Target, a Lachnospiraceae protein of the WXG100 family: MIVTKTEWQIKMDFKKAMAAVNNLRKIANKLDDNNDDFGGVINLIDNNWDGENSEKFIGKGRTIQGKISETSAGIRKTADAIEDIAKRLRDAELNAIRIARD

Starting design, a 68-residue minibinder: MSRLERLQRYLDASEELLAEAREFAESSGSSSQREEAERLRDRIDSAEDNIDEVRRSIDDNPDLFALL

A model of the two together, with the target as the first chain:
């Protein structure tokens, strides 16, 4: 029987992929939390600063919040895709070893 | 467009807008506004750091992200 990967190596590859997935989700959480705090700062500026420059920035600030939210969602979608691929690859590779052993 | 290219575009667009916010924070110089400008700068720095962490994750895992 010839197998290009050991069962241990398949499991370690999966563990590495899931570490990256979990790291991406942690970063997305940090980015969302920071974006909420950023929104709070925009609210302070909106309530306490006057003038044309601050008004223009308030609009830009809300656009930034939206883009950061889209970015965190994109990070999560990427993590979801990697997880799906990693699980399917792990299962396929482990099954190939099981079949080759028989 | 690949999923990785789409993610990279989100990161790039976010960094561009954050640079605009930093310019505003730096130009807001009255002493009565300094605390809020500092908080704004801190939030921008933190967001940029988080984006850099994503880029490092991509760079550290090239084979994984190539599967997208």
């Amino acid at each position: 029987m010839i197998v290009t990967k050991t069962e241990w190596q398949i499991k370690m590859d999966f563990k590495k992929a899931m570490a990256a997935v979990n790291n991406l989700r942690k970063i997305a959480n940090k980015l969302d939390d920071n974006n909420d705090d950023f929104g709070g700062v925009i609210n302070l500026i909106d309530n306490n600063w006057d003038g044309e420059n601050s008004e223009k920035f308030i609009g830009k600030g809300r656009t930034i919040q939206g883009k950061i939210s889209e970015t965190s969602a994109g990070i999560r979608k990427t993590a979801d895709a990697i997880e799906d691929i990693a699980k399917r690859l792990r299962d396929a590779e482990l099954n190939a070893i099981r079949i080759a052993r028989d | 467009m690949s999923r990785l290219e789409r993610l990279q575009r989100y990161l790039d667009a976010s960094e561009e807008l954050l640079a605009e916010a930093r310019e505003f924070a730096e130009s807001s110089g009255s002493s009565s506004q300094r605390e809020e400008a500092e908080r704004l700068r801190d939030r921008i720095d933190s967001a940029e750091d988080n984006i850099d962490e994503v880029r490092r994750s991509i760079d550290d895992n090239p084979d994984l992200f190539a599967l997208l």

The site is largely helical. Binder helix 1 places L17 against target I64, A21 against F57, and F24 against a patch that includes I45, F57 and loop residue W49. From helix 2, Q33 and E36 meet target W49, and L40 meets V41 and I45. Binder E20 and E53 form salt bridges with target K60 and K30, respectively. All structures and binding effects described here come from prediction rather than experiment. Mutations always refer to the binder.

The first step, E20->S + V54->T + S57->Q, leaves predicted binding essentially unchanged from the start. Serine gives up the helix 1 salt bridge to target K60, while on helix 2, T54 hydrogen-bonds to target N34 and joins Q57 against K30. These changes may offset each other. The starting design remains the running best.

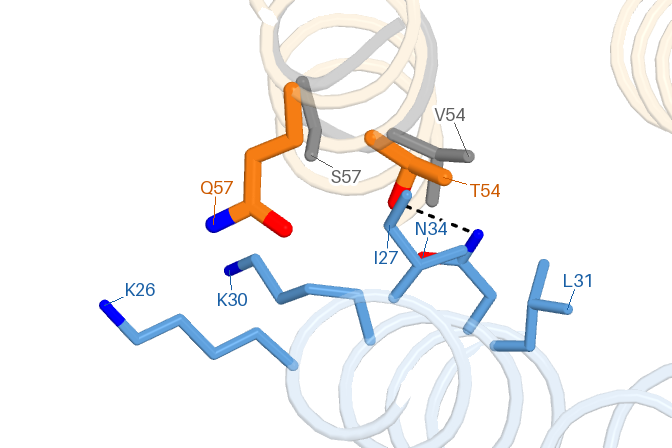
V54->T and S57->Q near target I27, K30 and N34, with old side chains gray (overlaid on the new pose), new ones orange and target residues blue. Only one of the repeated predictions is pictured each time, with dashes for its possible hydrogen bonds; only those that persist from model to model count as bonds in the text.

L7->S + A21->D + R43->E is strongly disfavored by the calculation and is dropped. No reliable pose emerges, so any explanation is tentative. D21 puts a charge where alanine met target F57, and E43 could repel target D37, which the helix 2 arginine grazed.

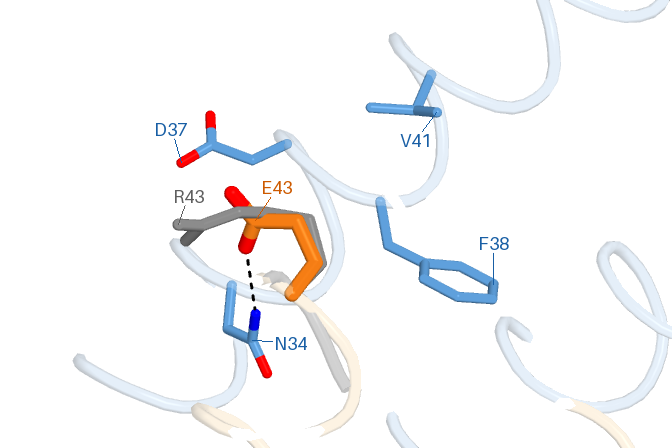
R43->E with target N34, D37, F38 and V41.

With R6->K + F24->E + E36->D, predicted binding is improved. Position 24 exchanges its broad aromatic contact for a salt bridge to target K60, and D36 hydrogen-bonds to target W49, which glutamate simply lay against. Position 6 stays off the interface. The polar pairings plausibly outweigh the lost packing, and all three mutations enter the running best.

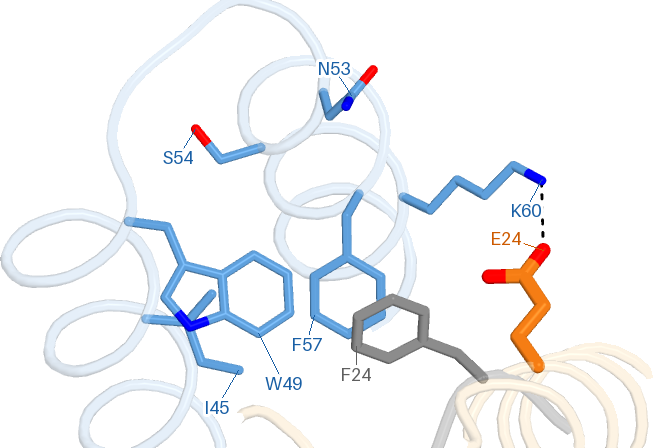
F24->E with target I45, W49, F57 and K60.

L11->E + S57->A + L68->Y is predicted to diminish binding and is not kept. The terminal tyrosine extends leucine's contact with target A81 and I82 to T78 and I85, while E11 and A57 barely engage. Binder L7 loses target I75 and T78, which may cancel any benefit of the larger ring.

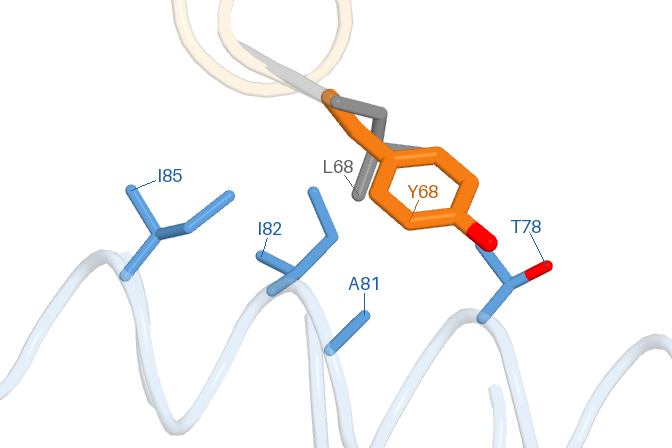
L68->Y with target T78, A81, I82 and I85.

R3->E + A47->I + S57->N is computed to be favorable. The pose shifts, with position 3 on helix 1 moving from target A81 to T71, G74 and I75. On helix 2, I47 rests against target L31, N34 and F38, where alanine barely reached, and N57 hydrogen-bonds to the backbone of target A20. Fuller hydrophobic packing is a likely contributor, though no mutation is isolated. This design becomes the running best.

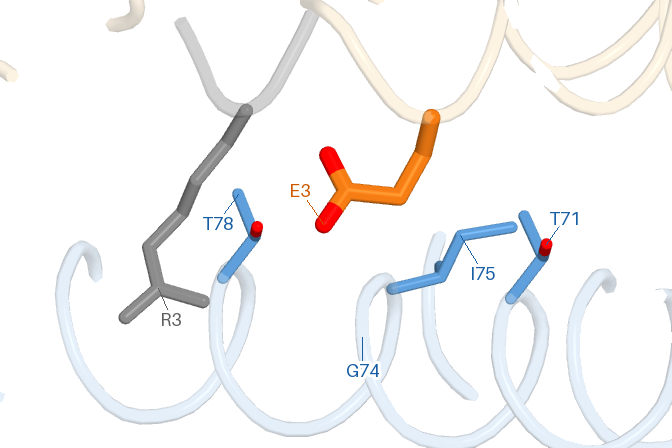
R3->E with target T71, G74, I75 and T78, the old binder overlaid on the new pose.

Predicted binding is reduced by E20->H + R43->M + L68->I. H20 trades the salt bridge to target K60 for contact with F57. M43 stays against target D37 and F38 but cannot reproduce arginine's hydrogen bond to N34. I68's added contact with target T78 apparently does not compensate, and the set is discarded.

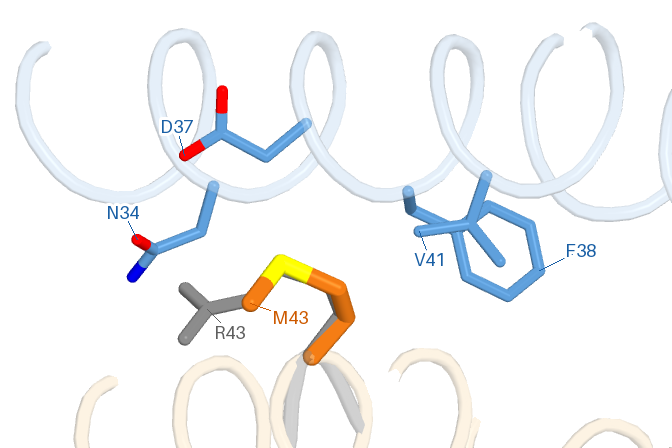
R43->M with target N34, D37, F38 and V41.

The calculation disfavors L7->T + A37->F + R43->M, so the running best stands. On helix 2, F37 gains contact with target I45, W49 and F57, but M43 again lacks the bond to N34. T7 leaves target L31, I68 and T71 to hydrogen-bond with G74 and T78, perhaps a poor exchange for leucine's hydrophobic seat.

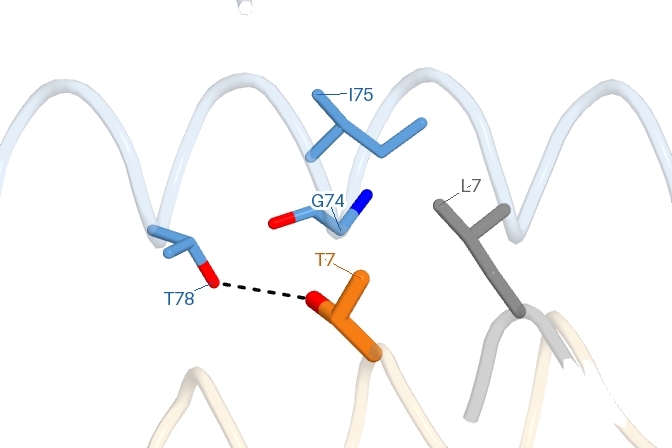
L7->T with target G74, I75 and T78, the old binder overlaid on the new pose.

L7->K + E24->R + S28->G is predicted to diminish binding sharply and is dropped. K7 forms a salt bridge with target E70 but abandons L31 and I68. In the running best, E24 hydrogen-bonds to the backbone of target D50 and G51, whereas arginine retains only the W49 contact. G28, though off the interface, may loosen helix 1.

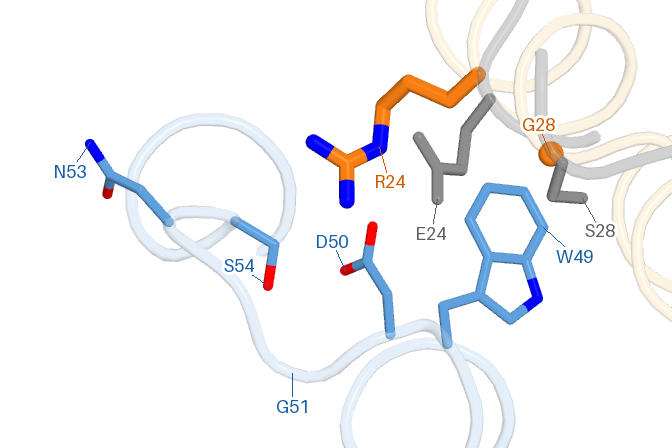
E24->R and S28->G with target W49, D50 and G51.

For E3->Q + S32->L + D36->Y, predicted binding is about the same, and the running best is retained. Q3 keeps target G74 but loses T71 and I75, while L32, like serine, only brushes N48. Y36 settles against target L44 and I45, which aspartate grazed. These positions appear to allow some variation.

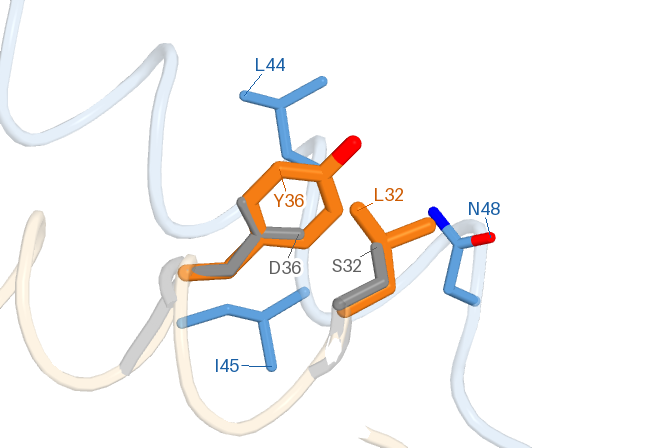
D36->Y and S32->L with target L44, I45 and N48.

M1->Q + L7->V + N50->V is computed to be highly unfavorable and is not adopted. The N-terminal residue loses target T78, and the shorter V7 reaches T71 but no longer L31 or I68. On helix 2, V50 preserves contact with target K30 and L31 but has no polar group to continue asparagine's hydrogen bond to N34.

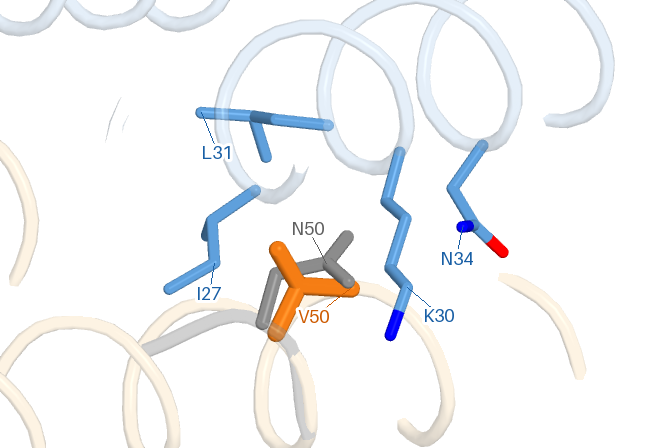
N50->V with target I27, K30, L31 and N34.

E20->R + A21->P + L64->V reduces predicted binding and is set aside. R20 brings a like charge next to target K60, replacing the salt bridge. Proline probably distorts helix 1, and it meets target I64 instead of I45 and F57. On helix 3, V64 keeps target A17 and I82 and adds K16.

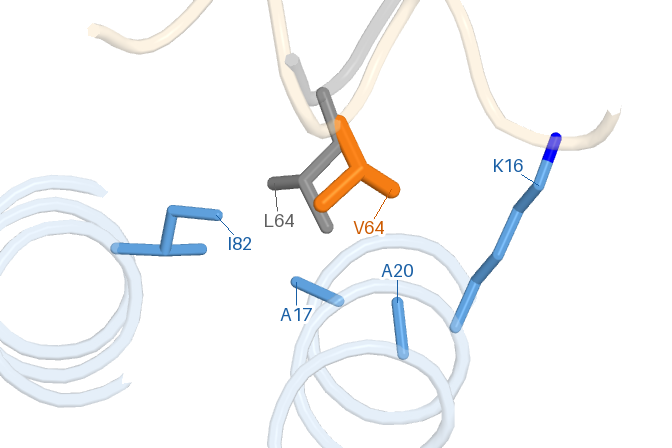
L64->V with target K16, A17, A20 and I82.

Predicted binding is greatly reduced with E3->K + L17->Y + N61->G, and none is kept. K3 leaves the interface, and G61, in the loop before helix 3, loses target A20. Y17 holds target F57 and K60 but swaps I42 for I64, suggesting that the ring fits leucine's space poorly.

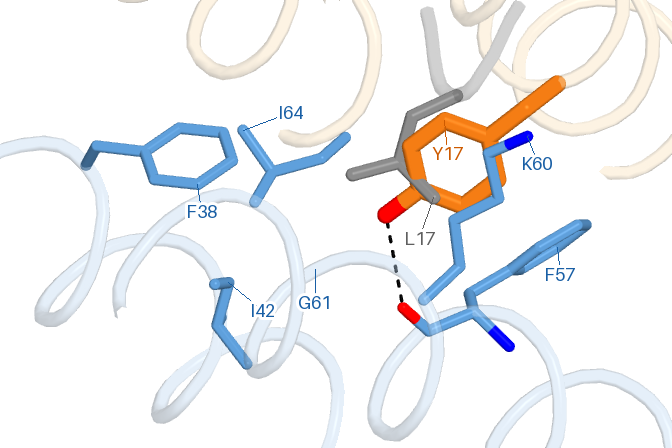
L17->Y with target I42, F57, K60 and I64.

The calculation strongly disfavors S28->V + S46->F + L68->K, which is dropped. V28 gains target W49 and F57, and F46 on helix 2 lies against N34 as serine did. K68 loses target I82 and only skims I85, consistent with a charge being ill suited to this nonpolar patch.

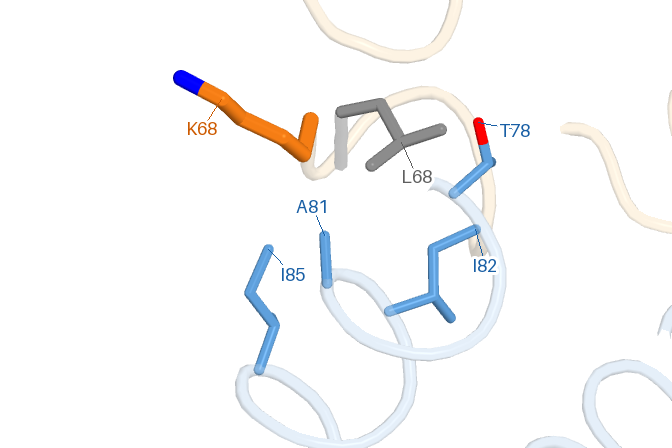
L68->K with target T78, A81, I82 and I85.

L17->M + R43->M + F65->R is also predicted to diminish binding greatly. On helix 3, F65 lay against target L24 and I82, whereas arginine finds no stable partner. M17 shifts from target I42 and K60 toward F38 and G61, and M43 forfeits the bond to N34. The running best stays.

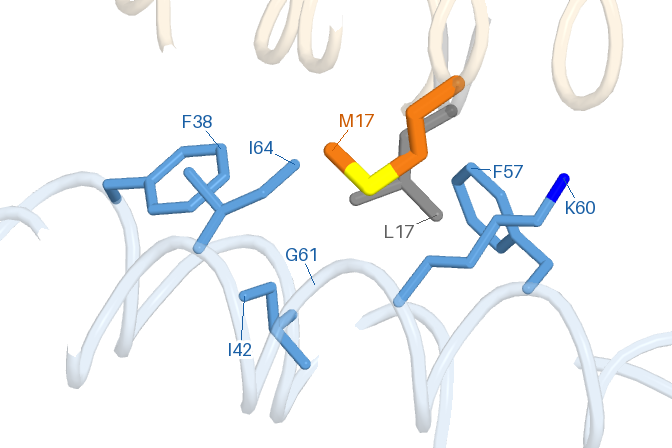
L17->M with target F38, I42, F57, K60 and G61.

K6->R + D36->E + N50->T is computed to be very unfavorable and is discarded. Position 6 remains peripheral, and E36 gains a hydrogen bond to target N48. T50, however, keeps only target L31, losing K30 and the bond to N34. That loss may contribute, although such conservative changes do not readily explain so large a drop.

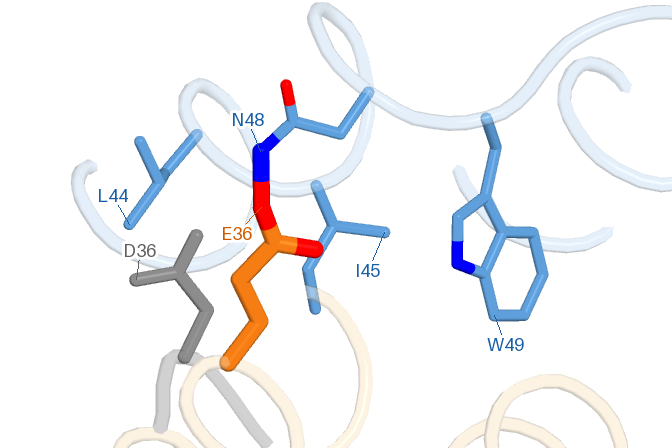
D36->E with target L44, I45, N48 and W49.

With D36->N + L40->K + I47->V, predicted binding is much reduced, and the running best holds. L40 sat among target F38, V41, I42 and I45, while lysine reaches only L44. The smaller V47 keeps target F38 but loses L31 and N34, and N36 disengages. Disruption of the hydrophobic center is the likeliest cause.

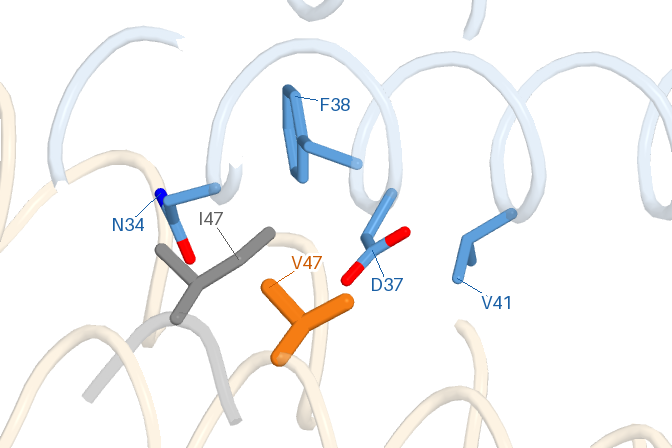
I47->V with target N34, D37, F38 and V41, the old binder overlaid on the new pose.

E24->R + N50->Q + L64->I is disfavored by the calculation and is not carried forward. Q50 adds contact with target I27, and I64 with target K16 and A20. Yet R24 loses the backbone bonds to target D50 and G51, and Q50 the bond to N34, which may matter more than the added packing.

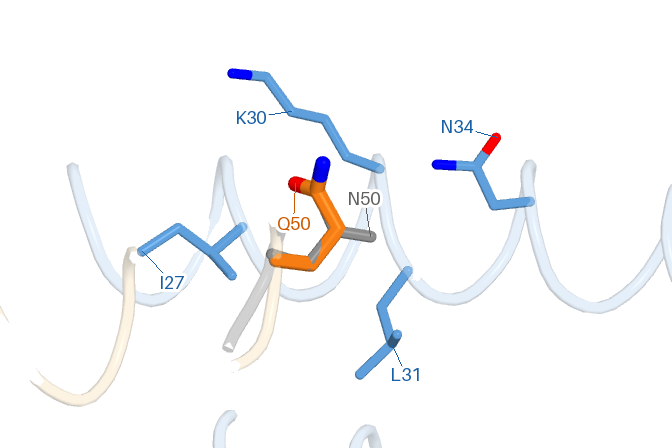
N50->Q with target I27, K30, L31 and N34.

E20->K + L40->I + N57->E is predicted to diminish binding and is dropped. I40 keeps leucine's partners and adds target F57. E57 hydrogen-bonds to target N23 instead of the A20 backbone. K20 loses the salt bridge and leaves the interface, possibly repelled by target K60.

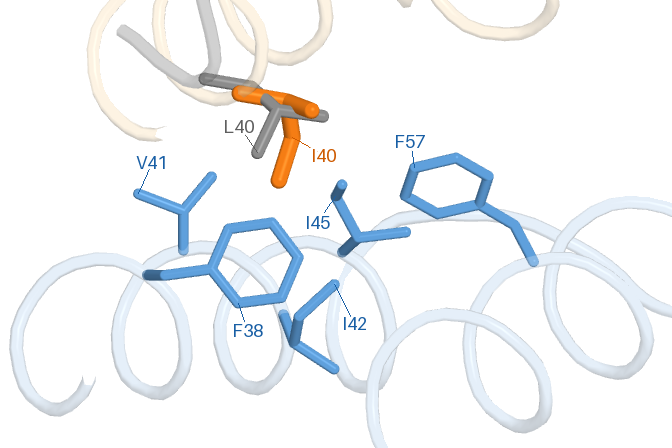
L40->I with target F38, V41, I42, I45 and F57.

The overall best design carries R3->E + R6->K + F24->E + E36->D + A47->I + S57->N. Its predicted binding is greatly improved over the start, and its interface is modelled with confidence.

Final sequence: MSELEKLQRYLDASEELLAEAREEAESSGSSSQREDAERLRDRIDSIEDNIDEVRRNIDDNPDLFALL

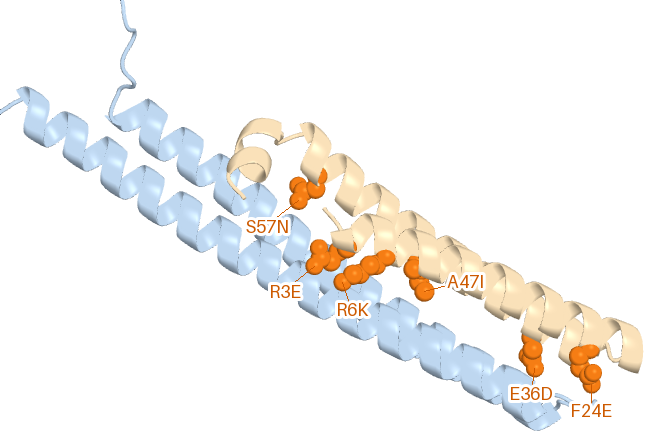
The final complex, with the target pale blue, the binder pale orange and side chains that differ from the start as orange spheres.

The predictions favor a continuous hydrophobic face bordered by specific polar partners, although every step combines mutations and individual roles are inferred. Binder L40 and I47 cover the target surface from L31 through F38 to I45. On helix 1, L7 meets target L31 and I68, L17 meets I42 and F57, and the small A21 meets I45 and F57. Binder L64, F65 and L68 gather around target I82.

Among polar side chains, the calculations favor binder E24 at the target D50 and G51 backbone, R43 and N50 at target N34, and N57 at the target A20 backbone. Acidic E20 and E53 complement target K60 and K30, though serine at 20 is tolerated in one combination. Positions 3, 32 and 36 show some latitude. The disfavored designs suggest avoiding charges at hydrophobic positions, positive residues at 20 or 24, proline within helix 1, smaller side chains at 7 or 47, and substitutions that give up the hydrogen bonds to target N34.